# Side-chain swaps in a minibinder against Centrin-3

Target, Centrin-3: LSESELVVDKTKRKKRRELSEEQKQEIKDAFELFDTDKDHAIDYHELKVAMRALGFDVKKADVLKILKDYDREATGKITFEDFNEVVTDWILERDPHEEILKAFKLFDDDDSGKISLRNLRRVARELGENMSDEELRAMIEEFDKDGDGEINQEEFIAIMTGDI

Starting minibinder: NISKSKKKEIKKLYKYIDILENLLDLPEFFFEELIEEEDDDDDDDDDDDDDDEIIERIRVYKFFIKWLKKLIKGIKKKLEKLISQ

In silico complex, binder last:
Amino acid sequence: LSESELVVDKTKRKKRRELSEEQKQEIKDAFELFDTDKDHAIDYHELKVAMRALGFDVKKADVLKILKDYDREATGKITFEDFNEVVTDWILERDPHEEILKAFKLFDDDDSGKISLRNLRRVARELGENMSDEELRAMIEEFDKDGDGEINQEEFIAIMTGDI
Amino acid sequence: NISKSKKKEIKKLYKYIDILENLLDLPEFFFEELIEEEDDDDDDDDDDDDDDEIIERIRVYKFFIKWLKKLIKGIKKKLEKLISQ
Repeated sequence: LSESELVVDKTKRKKRRELSEEQKQEIKDAFELFDTDKDHAIDYHELKVAMRALGFDVKKADVLKILKDYDREATGKITFEDFNEVVTDWILERDPHEEILKAFKLFDDDDSGKISLRNLRRVARELGENMSDEELRAMIEEFDKDGDGEINQEEFIAIMTGDI
Repeated sequence: NISKSKKKEIKKLYKYIDILENLLDLPEFFFEELIEEEDDDDDDDDDDDDDDEIIERIRVYKFFIKWLKKLIKGIKKKLEKLISQ
């Protein structure tokens, strides 16, 4: 199993990330939720839904490829062990910058390239958290070094990645 | 009809939790690398200006993480309420 790491400096603690126990349990829960026959295998439709429940925007071609790669006996199903392996690989192959951008776009729902107080207020209200305007403004002020009252995308990425 | 609307909202909340928790998992990894690089770099070039900038970025990051955890906690409360109905 080859893994393309940023810098091949093994003395610098560049180890492959491991899934948290919560992530491992989420994979197990998703599989068991859709293993309706309780035979420790799920078919194409169950696999598609299980992966979508885990937050992967899988397409038909993706799911068919997974089945091709792992369903060697042509049963039409994938076992938990194989499901766990493929999902684990997909999680570990996620691009941290893409994940940060996904989160930024969750807040920047009007695609302005900046997170405003209005954006934060909408997200907090939509997601059921009653954060005060003072709390939301404090969040913006911590990020907003140029004083325009909004968090731009570069500021957000820099904080989350540690890139200077 | 209730189940359909509630199911849609539950899916949305799960997706948001996944996005935000994935974001929460990343910073510990990145900041560990950043801190190690600073410990190794003992040069005289620009004094403590770089140190002040990094310390400030760590402070902002920690503030944001605390804020994110609060937001995620709220989402999970809403999700529990919806599921238990």

All structures and binding outcomes here were computed, and none was measured.

## Step 1: F30Q, E33I, V60I, F63L

Binder F30 rested on target T161, V60 on target E142, F143 and I159, and F63 on target A138, M139 and E142. Binder E33 had no steady partner. With these swaps, the modelled interaction got much weaker, so the starting design stayed. No reliable pose emerged to show which swap was responsible.

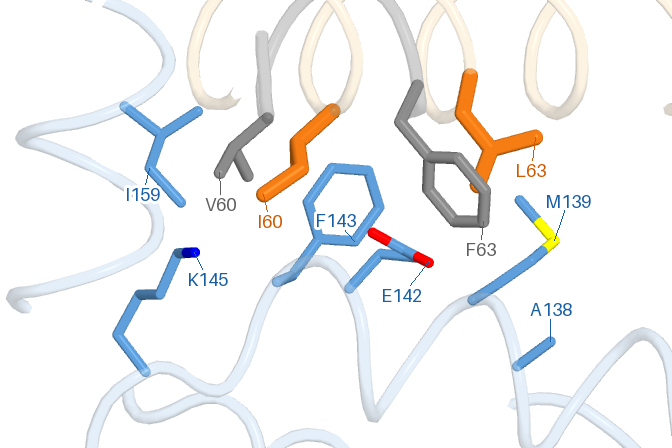
V60I and F63L near target M139, E142 and F143, with old side chains gray, new ones orange and target residues blue. Only one of the repeated predictions is pictured each time, with dashes for its possible hydrogen bonds; a bond that most other predictions lack is treated as absent in the text.

## Step 2: F64W, I75A

In binder helix 3, F64 sat among target M139, F143, F156 and M160, while I75 touched target L127. The pair was predicted to improve binding and was kept. In a shifted pose, W64 also reached target L120, I151 and I159 and hydrogen-bonded to the M139 backbone. A75 still touched L127. Tryptophan's larger ring and NH donor plausibly suited this hydrophobic pocket, although neither swap was tested alone.

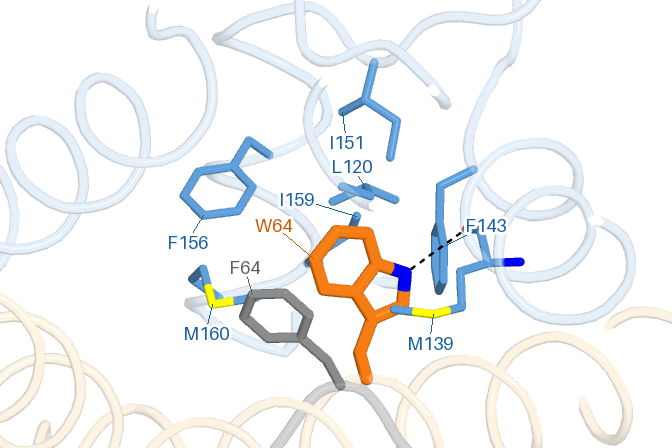
F64W among target L120, M139, F143 and F156.

## Step 3: P27D, L71P

Binder P27 had no consistent contact, whereas L71 lay against target F107, A124, L127 and E129. Predicted binding was severely impaired, and both swaps were dropped. The binder could not be placed reliably. Proline lacks the backbone NH that a helix needs, so it may have disrupted helix 3.

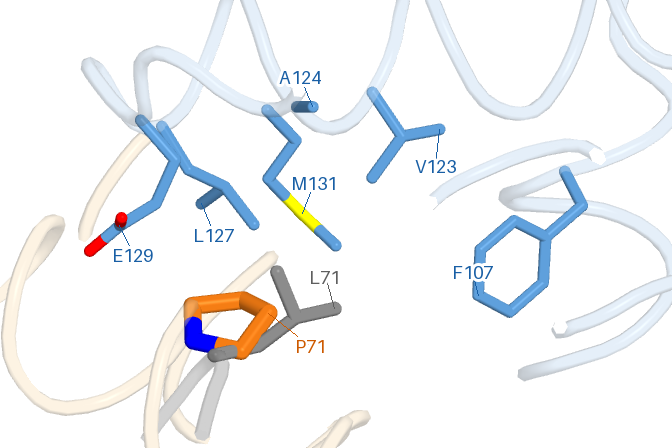
L71P beside target F107, A124 and L127.

## Step 4: L20V, L71F

Binder L20, in helix 1, touched target L106, and L71 occupied the target's F107/L127 patch. The modelled interaction became far weaker than for the best design so far, with no trustworthy pose. Valine may have been too short or phenylalanine too bulky, even though both preserve hydrophobic character.

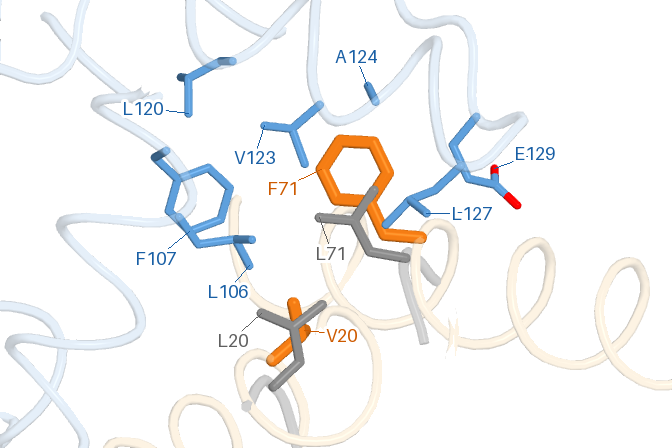
L71F and L20V overlaid on the earlier pose, near target L106, F107 and L127.

## Step 5: D18L, D25N, F63I, K70L

Binder D18 lacked a steady partner, and D25 made a backbone hydrogen bond with target R17. In helix 3, F63 met target M131, E135 and M139, and K70 met target E129. This set was predicted to impair binding greatly and was discarded. Without a dependable pose, the cause remained unclear.

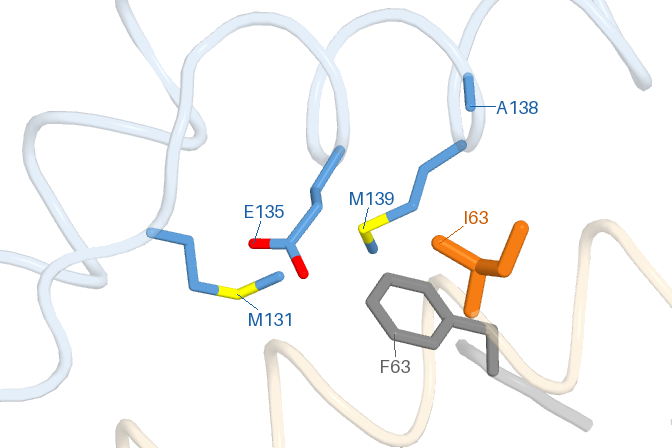
F63I overlaid on the earlier pose, near target M131, E135 and M139.

## Step 6: K12E, R57E

Binder K12 grazed target E126, while R57 lay against target E142 and F143 and hydrogen-bonded to the E142 backbone. Reversing both charges weakened the modelled interaction, so neither swap was kept. The pose moved, leaving E12 without a steady partner and E57 only brushing target I164. Acidic side chains probably suited these glutamate-bearing sites poorly.

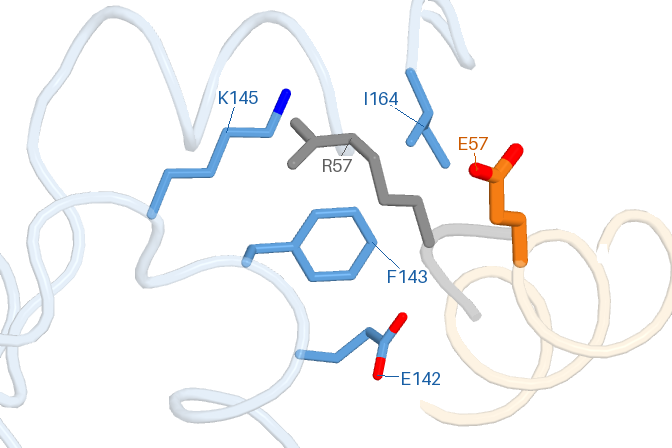
R57E near target E142, F143, K145 and I164.

## Step 7: L13Y, L20Q, R57Q, F63N

Binder L13 skimmed target L127, L20 touched target L106, R57 met target E142 and F143, and F63 covered target M131, E135 and M139. The result was a much weaker modelled interaction, and the set was dropped. No clear pose formed, perhaps because polar amides at binder positions 20 and 63 could not replace hydrophobic packing.

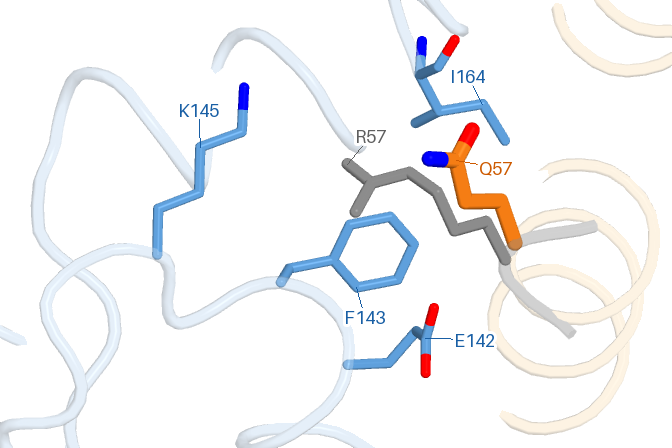
R57Q overlaid on the earlier pose, near target E142 and F143.

## Step 8: N22Q, L26E, E56I, L71K

Binder N22 hydrogen-bonded to target R94, and loop residue L26 rested on target P96 and I100. Binder E56 sat near the like-charged target E142, and L71 on the target's F107/L127 patch. Together the swaps sharply impaired predicted binding, leaving the best design so far unchanged. The pose was uncertain, but putting charges on two largely hydrophobic patches was a likely cost.

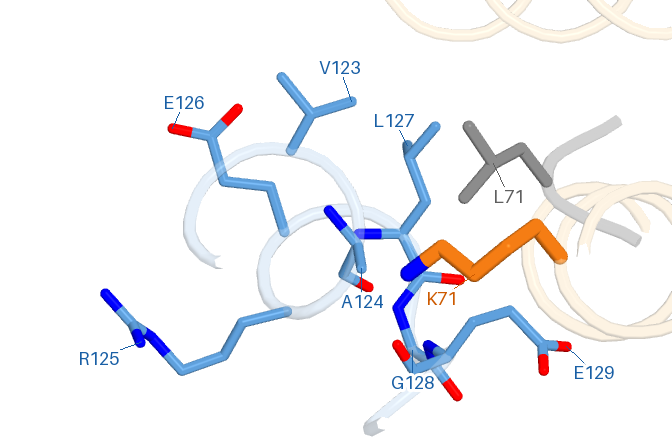
L71K overlaid on the earlier pose, near target A124, L127 and E129.

## Step 9: F63L, W67F

Binder F63 contacted target M131, E135 and M139. One turn along, W67 nestled among target F107, L120, M131, L136 and M139. The modelled interaction got stronger, and this became the best design so far. F67 retained those partners and added target A124, while L63 kept E135 and M139. The smaller ring may have fitted more snugly, though the credit cannot be divided. F63L had also appeared in step 1, so a losing set does not condemn each member.

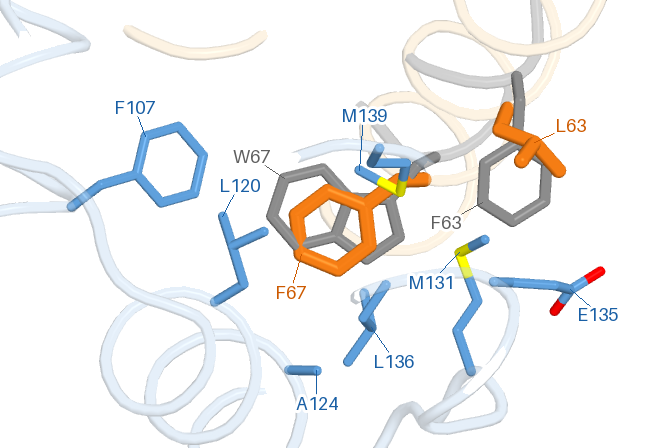
W67F and F63L near target F107, A124 and M139, with the old binder overlaid on the new pose.

## Step 10: E33I, L34I, E53R, W64Q

Binder E33 and L34 had no stable contacts, and E53 only grazed target E142. W64 filled the target pocket around M139, F156 and M160. These swaps were predicted to impair binding heavily and were not kept. No reliable pose remained, and losing the large ring at binder position 64 seemed the likeliest cause.

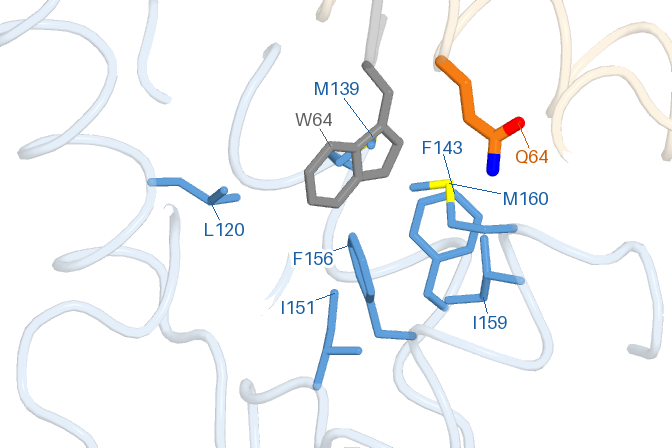
W64Q among target L120, M139, F156 and M160.

## Step 11: L20V, E56G

Binder L20 leaned on target L106, and E56 was still close to target E142. The modelled interaction got weaker, and the pair was dropped. V20 hardly reached L106, G56 hardly reached E142, and binder L71 lost target A124. Valine's shorter reach would also fit step 4, and glycine may have loosened helix 3.

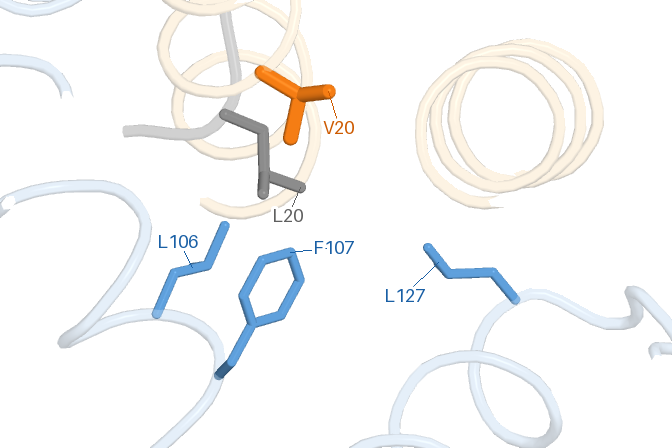
L20V near target L106, F107 and L127.

## Step 12: Y16F, F67L

Binder Y16 lay against target L106, E126 and L127 and hydrogen-bonded to E126. F67 occupied the target pocket around F107, L120 and L136. Predicted binding was impaired, so both residues stayed as they were. F16 gained target V123 but lost the hydrogen bond, while L67 held only target M131 and M139. The missing hydroxyl, an underfilled pocket or both could explain this.

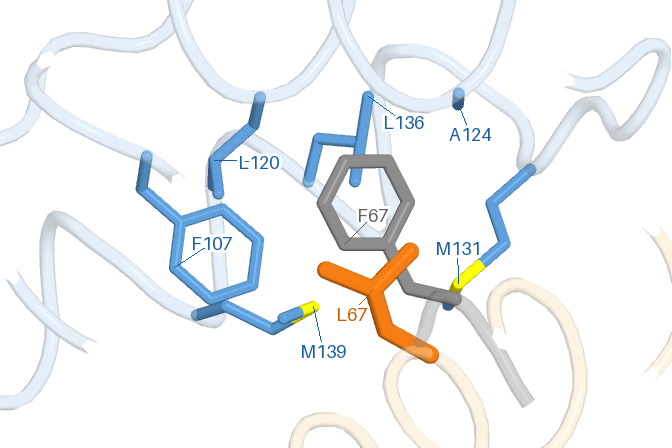
F67L among target F107, L120, M131 and M139.

## Step 13: D18E, L26K, L34I, K78L

Binder D18 brushed target L54 and G55, L26 covered target P96 and I100, and L34 had no regular partner. Binder K78 touched target L127 and hydrogen-bonded to the target's E126 backbone. This combination weakened the modelled interaction and was set aside. E18 settled against G55 and I34 stayed unengaged, but K26 lost I100 and L78 lost the hydrogen bond. As in step 8, a charge at binder position 26 may have been unwelcome.

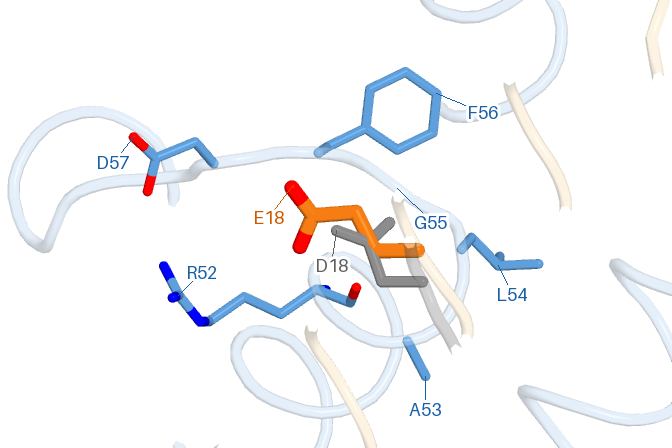
D18E near target L54, G55 and F56.

## Step 14: V60K, F67V

Binder V60 touched target A138, M139, E142 and F143, while F67 reached into the target's F107/L120 pocket. The pair was predicted to impair binding and was discarded. K60 formed a salt bridge with E142, but V67 kept only target M131 and M139, just as leucine had. The new charge pair apparently could not offset the lost packing.

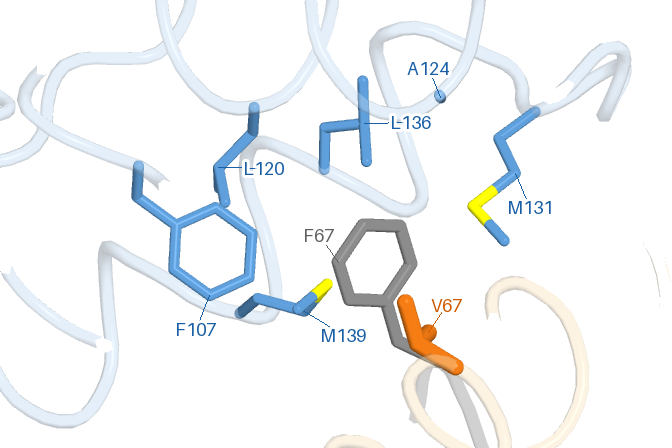
F67V among target F107, L120, M131 and M139.

## Step 15: L23F, L26I, E56W, V60I

Binder L23 touched target I100, A103 and M160, and L26 touched target P96 and I100. In helix 3, E56 faced target E142, and V60 met target A138, M139, E142 and F143. The modelled interaction grew stronger, and all four swaps were kept.

The pose shifted, with F23 adding target F156 and I26 adding target M160. W56 lay against target K145 and I159 and hydrogen-bonded to the E142 backbone, while I60 traded A138 and M139 for I159. Fuller packing and relief of charge repulsion probably helped, though no swap was isolated. Removing that charge had not been enough in step 11.

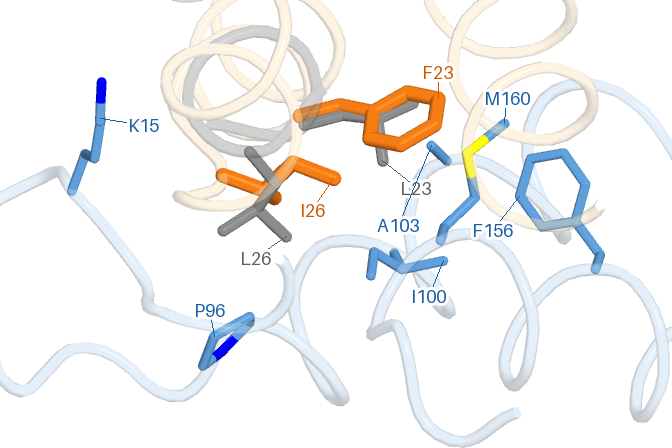
L23F and L26I near target P96, I100, F156 and M160.

## What Centrin-3 wants from a binder

Best design overall: NISKSKKKEIKKLYKYIDILENFLDIPEFFFEELIEEEDDDDDDDDDDDDDDEIIWRIRIYKLWIKFLKKLIKGAKKKLEKLISQ

It carried L23F, L26I, E56W, V60I, F63L, W67F, F64W and I75A, and its modelled interaction was far stronger than the starting design's, with a confidently predicted interface.

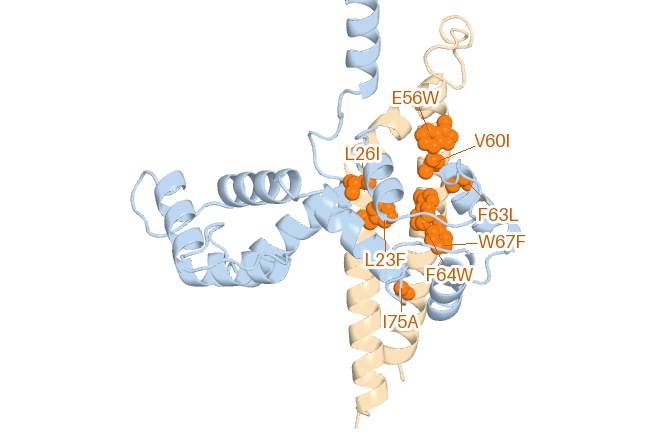
The final complex, with the target pale blue, the binder pale orange and side chains that differ from the start as orange spheres.

The predictions favor a hydrophobic face on binder helix 3: tryptophan at 64 against target M139, F143 and F156, phenylalanine at 67 against target F107, L120 and L136, and leucine at 71 against target A124 and L127. Binder W56, I60 and L63 extend this face. Helix 1 and its adjoining loop supply more nonpolar packing, with binder L20 on target L106 and binder F23 and I26 on target I100 and M160. At the rim, the favored design keeps binder K12, Y16 and K78 as polar partners for target E126.

Because swaps always came in groups, the cautions are inferences. The predictions disfavor charges at binder position 26, acids at 12 and 57, shorter or polar residues at 20, loss of the ring at 64 or 67, and proline, phenylalanine or lysine at 71.